# Tuning a minibinder against a carp toxin-like protein

The target is a snake toxin/toxin-like domain-containing protein from *Cyprinus carpio*: MGTLSNLLFLLLTVHSVNALKCYVCGSATTNQECNKSEQDCQAPLDTCMTTVGTLGGFTAISKTCSNSKLCTSAAAIASVDNNGNGVQVIIK

The starting binder has 63 residues: MQQQQQQQQLRLAVEAMLDFKKIFKEEARKKKFDGKGTSRKERRILLMLAALAGSFDEELEDD

This is the structural model for those sequences.
């Protein structure tokens, strides 16, 4: 009896706070440059994804709204070698 | 309605990742990596970025 009411209440509560804010930048060399613009992620995008690429001494950063499916795929794709070259994905 | 706004954000993400890939391609050209290992590292990064862009693009096509 109370279980159904609790689920409905939780759904209503979750619905009212669903807007996730993420920094969005196409490419930047620093987080400060990348962390200039925030956007509300449109449901069902509910995750902030940061992609960091390194080639030799060059590093670049990209940030975007994402979801758990895309983050799982990105984590499976991204890798870094012993010298630190490659792609890292950070999920928040 | 929400699908249209999500598609816009996903499309921007794909474009950003393709632009990101272009930046690494250009940086590798500046450094003139002639060795097999250097070219392999560049190729690996470009392939990973292309795969990331592809995953987002696939999400756009899935309904």
């Amino acid at each position: 009896m109370g279980t159904l009411s609790n689920l409905l209440f939780l759904l209503l509560t979750v619905h009212s706070v669903n807007a996730l804010k993420c920094y969005v930048c196409g490419s930047a060399t620093t987080n400060q440059e990348c962390n200039k613009s925030e956007q509300d992620c449109q449901a069902p995008l509910d995750t902030c994804m940061t992609t960091v690429g390194t080639l030799g001494g060059f590093t670049a950063i990209s940030k975007t709204c994402s979801n758990s499916k895309l983050c799982t795929s990105a984590a499976a794709i991204a890798s870094v070698d012993n010298n630190g070259n490659g792609v890292q994905v950070i999920i928040k | 309605m929400q699908q249209q706004q999500q598609q816009q954000q996903l499309r921007l993400a794909v474009e950003a990742m393709l632009d990101f890939k272009k930046i690494f391609k250009e940086e590798a050209r500046k450094k003139k990596f002639d060795g097999k290992g250097t070219s392999r590292k560049e190729r690996r990064i470009l392939l990973m970025l292309a795969a990331l862009a592809g995953s987002f693009d696939e999400e756009l096509e899935d309904d």

The binder's first helix runs from target Gln42, Pro44 and Leu45 across strands bearing target Thr51, Leu55, Phe58 and Ala60. Its second helix covers target Val87 and a target helix carrying Leu70 and Ile77.

All structures and outcomes here are computed predictions, unverified by experiment. Each variant alters the template, meaning the best design so far.

## Variant 1

How would you rate swapping binder isoleucine 45 to glutamate and phenylalanine 56 to leucine?

Very harmful, the model predicts, with no reliable pose. In the template, Ile45 touches target Leu55 and Gly86, while Phe56 covers target Met49, Thr64 and Leu70. Putting charge on one greasy patch or shrinking the cover on the other could be responsible.

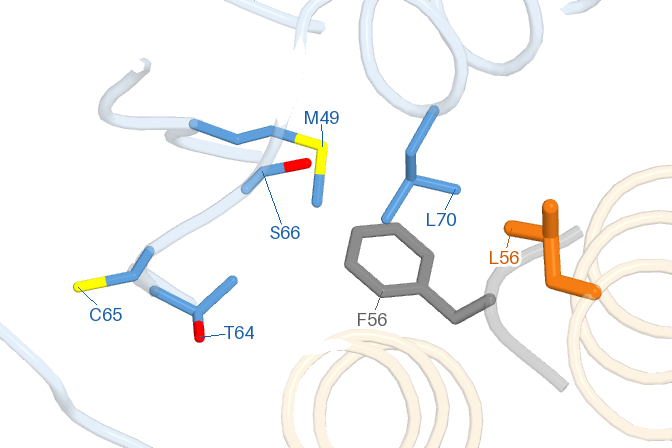
Phenylalanine 56 to leucine, old side chain gray and new orange, with target Met49, Thr64 and Leu70 in blue. Here and below, any dashes link polar atoms that lie close in one sampled model; some don't hold up in repeat predictions, and the text doesn't count them.

## Variant 2

Is the binder improved by leucine 10 to alanine and phenylalanine 24 to tyrosine?

It appears not; predicted binding worsens sharply, and the placement becomes uncertain. Leu10 normally meets target Leu45, and Phe24 nestles among target Gly53, Leu55, Phe58 and Ala60. Alanine may be too short, or tyrosine's hydroxyl awkward to bury.

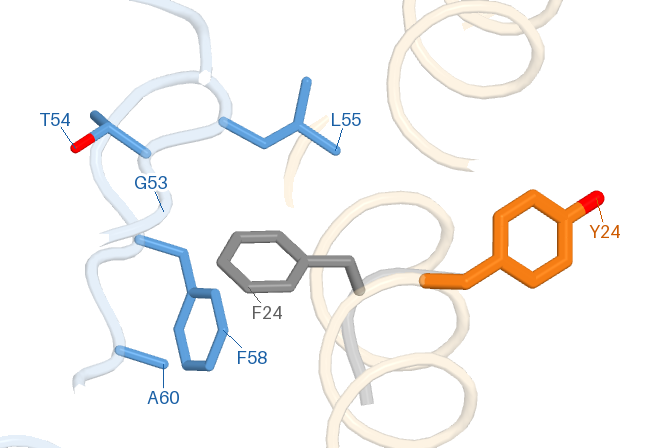
Phenylalanine 24 to tyrosine, overlaid on the template's pose, with target Leu55, Phe58 and Ala60.

## Variant 3

Do phenylalanine 20 to leucine and serine 55 to arginine improve binding?

Yes, in the prediction, and this becomes the template. Leu20 keeps the ring's contacts with target Thr51, Ala60 and Ile61. Where serine hardly reached, Arg55 hydrogen-bonds to target Ser73 and lies against target Ile77, although Glu59 loses its hydrogen bond to target Asn67. Either swap could supply the gain.

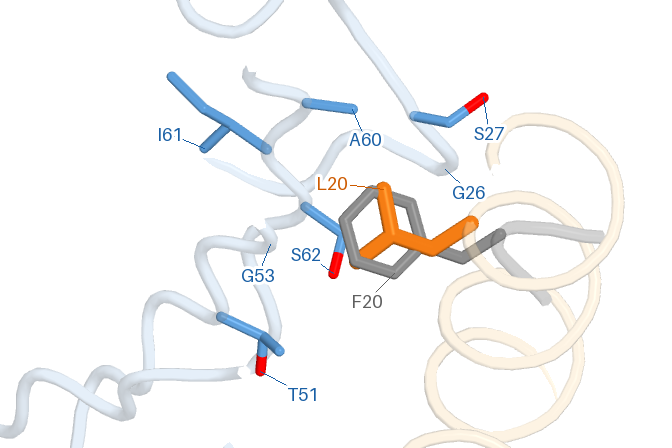
Phenylalanine 20 to leucine, with target Thr51, Ala60 and Ile61.

## Variant 4

What verdict would you give glutamine 2 to proline with methionine 17 to histidine?

Favourable; predicted binding rises, and both swaps join the template. Met17 only grazed target Met49 and Ser62, whereas His17 rests against target Thr51 and hydrogen-bonds to it. Pro2 merely brushes target Gln42, so histidine seems the likelier contributor, though it is not tested alone.

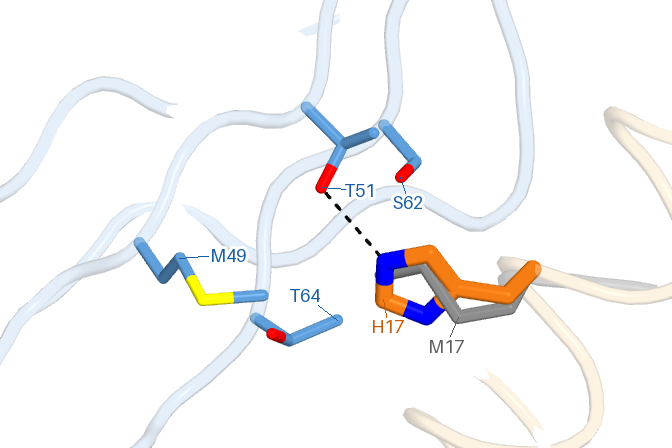
Methionine 17 to histidine, with target Met49, Thr51 and Ser62.

## Variant 5

Do alanine 51 to arginine and arginine 55 to tyrosine make the binder hold more tightly?

No, modelled binding stays about the same, and the template stands. Position 51 still touches target Ile77, and position 55 target Ser73 and Ile77, suggesting that this helix face accepts varied side chains.

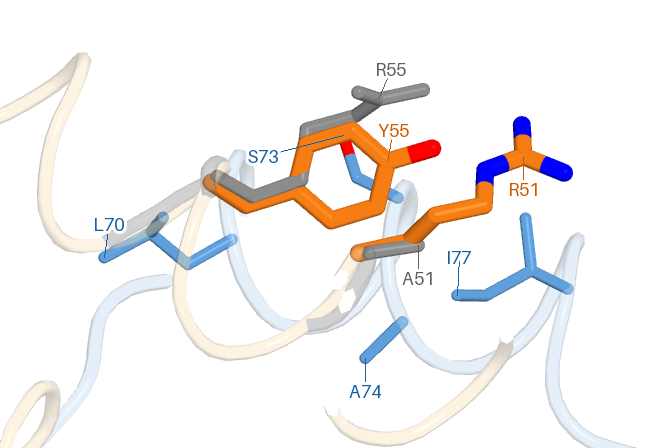
Alanine 51 to arginine and arginine 55 to tyrosine, with target Ser73 and Ile77.

## Variant 6

Suppose phenylalanine 24 to glutamate and alanine 51 to leucine were present. Would the binder be poorer?

Yes, far poorer by prediction, with no convincing placement. Position 51, beside target Ile77, has already accommodated arginine. Suspicion therefore falls on Glu24, which puts charge where a ring met hydrophobic target Leu55 and Phe58.

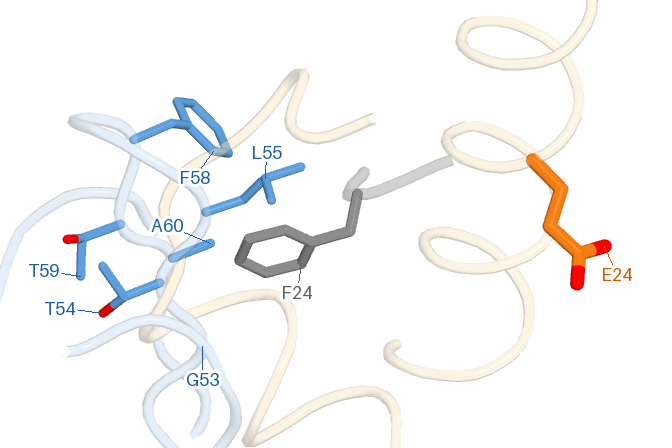
Phenylalanine 24 to glutamate, overlaid on the template's pose, with target Leu55 and Phe58.

## Variant 7

How would you rate glutamine 6 to alanine with leucine 20 to glycine?

Severely harmful in the model, which cannot settle on a pose. The swaps strip away side chains lying on target Pro44 and Leu45 and around target Thr51 and Ala60, respectively. Glycine may also loosen the first helix.

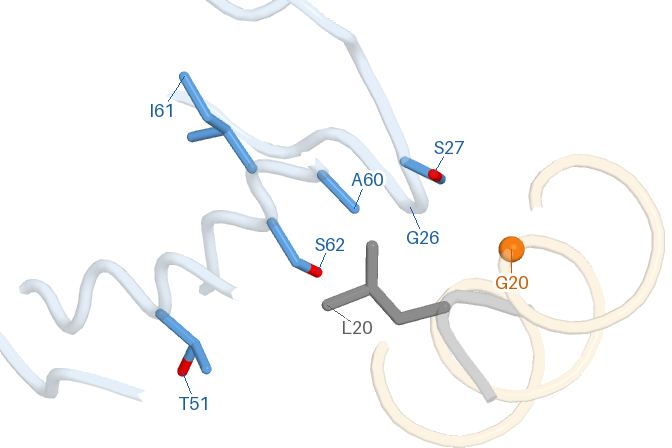
Leucine 20 to glycine, with target Thr51, Ala60 and Ile61.

## Variant 8

Is the binder improved by isoleucine 45 to valine and leucine 49 to histidine?

It appears not; predicted binding hardly changes. Val45 keeps target Gly86 but loses target Leu55 and Val87, while His49 inherits leucine's contact with target Val87. A new salt bridge from Arg44 to target Asp81 may offset the lost packing.

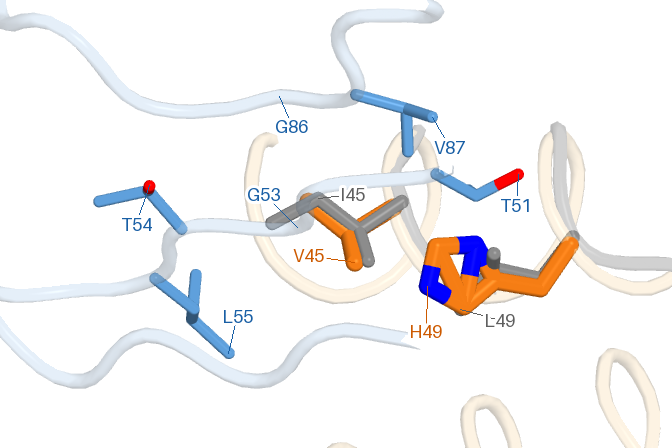
Isoleucine 45 to valine and leucine 49 to histidine, with target Leu55, Gly86 and Val87.

## Variant 9

Do arginine 44 to valine and leucine 49 to methionine improve binding?

No, computed binding is much worse, without a dependable pose. Valine cannot reproduce Arg44's hydrogen bond to target Ser79. Since position 49, on target Val87, accepted histidine, losing arginine is the more plausible cause.

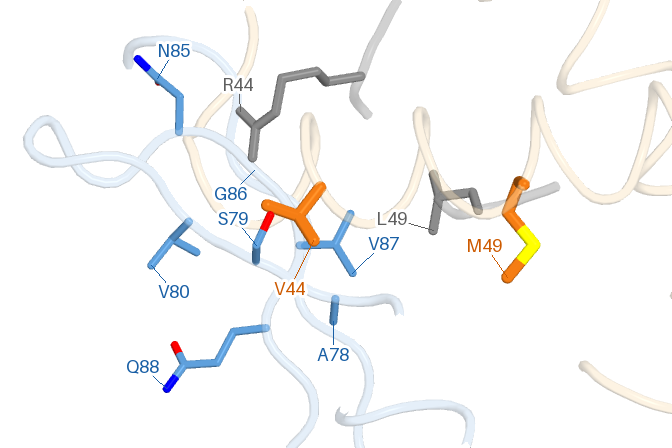
Arginine 44 to valine and leucine 49 to methionine, overlaid on the template's pose, with target Ser79 and Val87.

## Variant 10

What verdict would you give aspartate 19 to histidine with lysine 41 to threonine?

Neutral; predicted binding is flat. His19 hydrogen-bonds to target Ser27, which aspartate only skimmed, and Thr41 preserves the contact with target Asn85. The new bond may simply replace one to water.

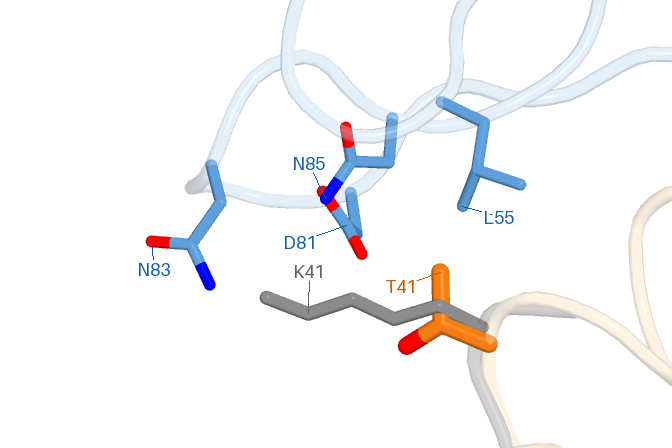
Lysine 41 to threonine, with target Asp81 and Asn85.

## Variant 11

Do lysine 31 to arginine and methionine 48 to isoleucine tighten binding?

No, it is expected to stay about level. Arg31 turns a glancing contact into a hydrogen bond with the backbone of target Leu55. Ile48 keeps target Ile77 and Val87 but loses methionine's reach to target Ala78, Ser79 and Gly86. The effects may cancel.

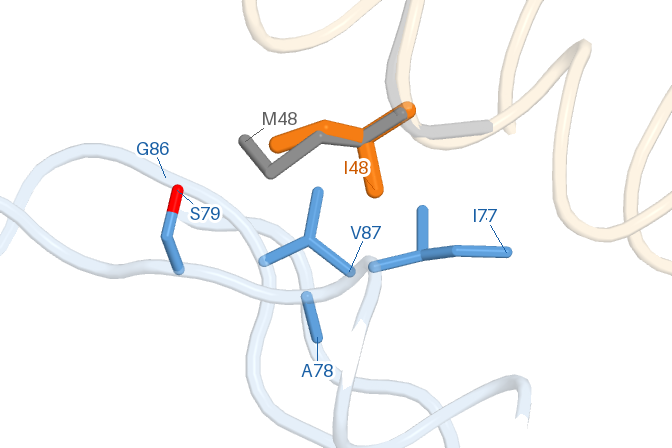
Methionine 48 to isoleucine, with target Ile77, Ser79 and Val87.

## Variant 12

Suppose leucine 10 to tryptophan and lysine 31 to valine were present. Would binding suffer?

Yes, greatly, according to the model, and no trustworthy pose emerges. Tryptophan may be too bulky for leucine's place against target Leu45. Lys31 scarcely meets the target, though valine there could weaken the helix.

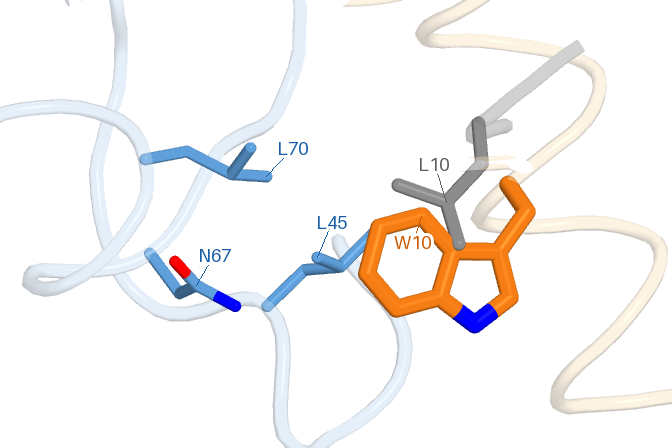
Leucine 10 to tryptophan, overlaid on the template's pose, with target Leu45, Asn67 and Leu70.

## Variant 13

How would you rate lysine 41 to serine with glutamate 42 to alanine?

Beneficial, the model predicts, and the template takes both. Ser41 adds a hydrogen bond to target Asn85, and Ala42 settles on target Leu55, which glutamate only brushed. Smaller, uncharged residues may allow closer seating: Lys31 now meets target Leu55 and Gly56, and Arg44 forms a salt bridge with target Asp81.

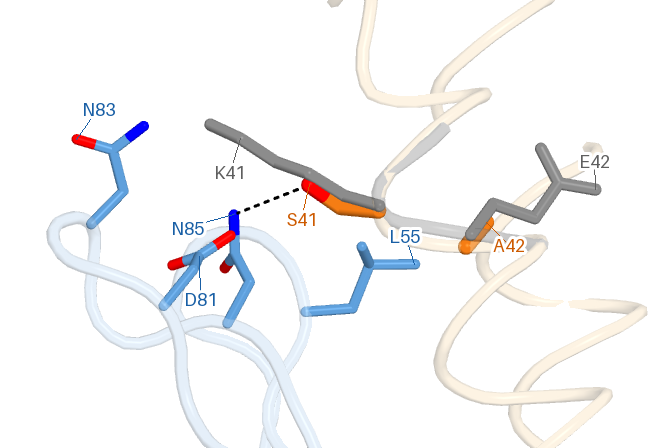
Lysine 41 to serine and glutamate 42 to alanine, with target Leu55 and Asn85.

## Variant 14

Is the binder improved by glutamine 6 to valine and phenylalanine 56 to methionine?

It appears not; computed binding barely moves. Val6 retains target Pro44 and Leu45 and adds target Gln42, while Met56 retains target Met49 and Leu70. Both seem adequate nonpolar substitutes.

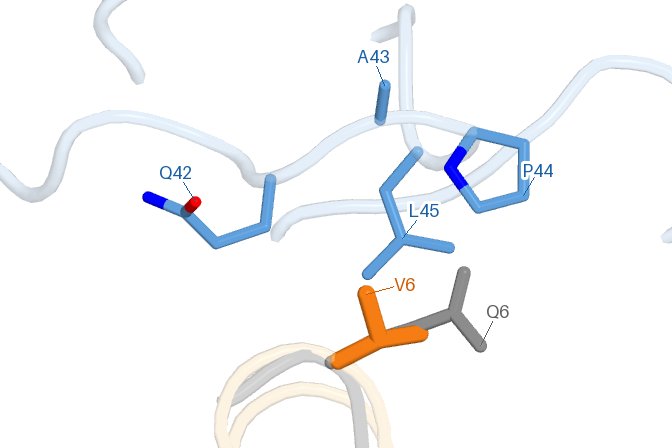
Glutamine 6 to valine, with target Gln42, Pro44 and Leu45.

## Variant 15

Do leucine 20 to isoleucine and phenylalanine 56 to tryptophan improve binding?

No, they make predicted binding worse. Ile20 loses leucine's contacts with target Ala60 and Ile61, perhaps because it branches nearer the backbone. Trp56 keeps phenylalanine's partners and adds target Cys65, but its bulk could also carry a cost.

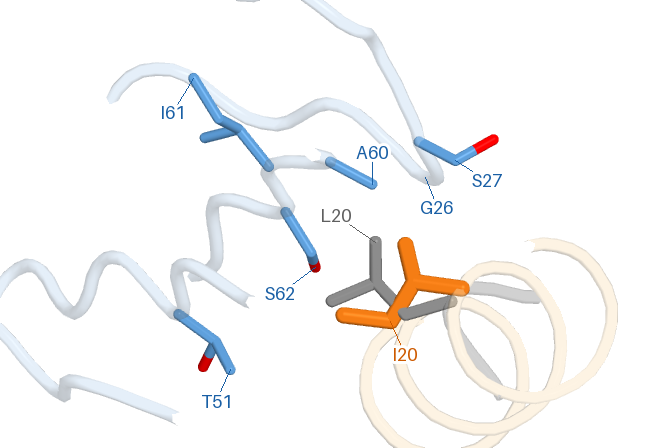
Leucine 20 to isoleucine, with target Thr51, Ala60 and Ile61.

## Variant 16

What verdict would you give lysine 31 to alanine with leucine 52 to tyrosine?

Neutral; modelled binding holds steady. Tyr52 keeps leucine's contacts, reaches target Thr51, Val87 and Val89, and hydrogen-bonds to the backbone of target Ala74. Ala31 gives up target Leu55 and Gly56, possibly erasing a gain.

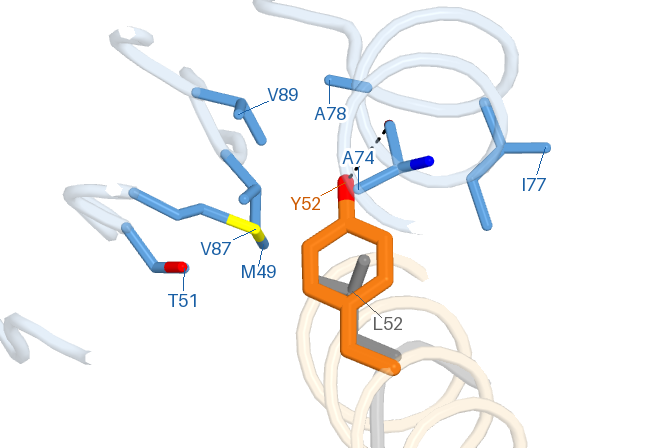
Leucine 52 to tyrosine, with target Thr51, Ala74, Val87 and Val89.

## Variant 17

Do leucine 20 to serine and methionine 48 to phenylalanine make a better binder?

No, it is predicted to bind worse. Small, polar Ser20 hardly reaches the strand surface that leucine covered. Phe48 gains target Ala74 but loses target Ser79 and Gly86. Poorer packing at either position could explain the decline.

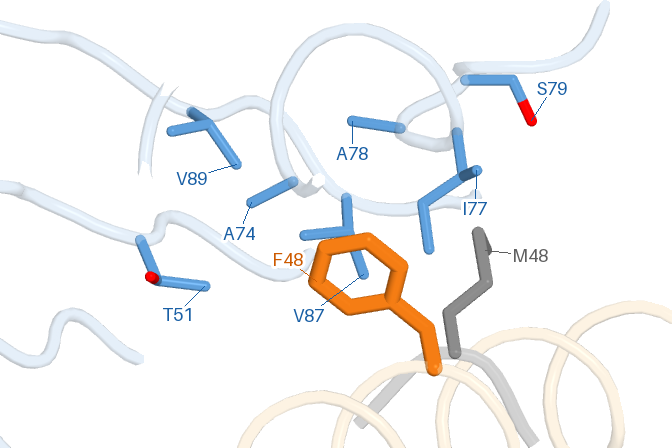
Methionine 48 to phenylalanine, with target Ala74, Ile77 and Val87.

## What this target wants

Variant 13 is the best design, predicted to be far better than the start: MPQQQQQQQLRLAVEAHLDLKKIFKEEARKKKFDGKGTSRSARRILLMLAALAGRFDEELEDD

It carries Pro2, His17, Leu20, Ser41, Ala42 and Arg55.

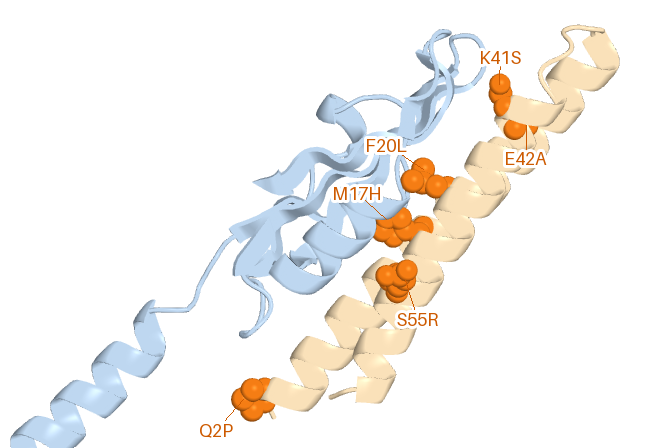
The final complex, target pale blue and binder pale orange, with changed side chains as orange spheres.

Because swaps come in pairs, preferences at single positions are inferences. The predictions favour a hydrophobic centre: Leu20 and Phe24 on the target's strands, with Ile45, Met48 and Leu52 around target Leu55, Val87 and Ile77. Phenylalanine or methionine suits binder position 56, over target Met49 and Leu70.

They also favour well-placed polar partners: His17 for target Thr51, Ser41 for target Asn85, and Arg44 for target Ser79 and Asp81. Small Ala42 suits target Leu55, and a long side chain at binder position 55 reaches target Ser73. Gln9 and Glu59 make polar contacts but are never varied.

The predictions argue against negative charge at binder positions 24 and 45, tyrosine at 24, tiny or β-branched residues at 20, large size changes at 10, and removing Arg44. An extra hydrogen bond does not guarantee better predicted binding, especially when packing is lost elsewhere.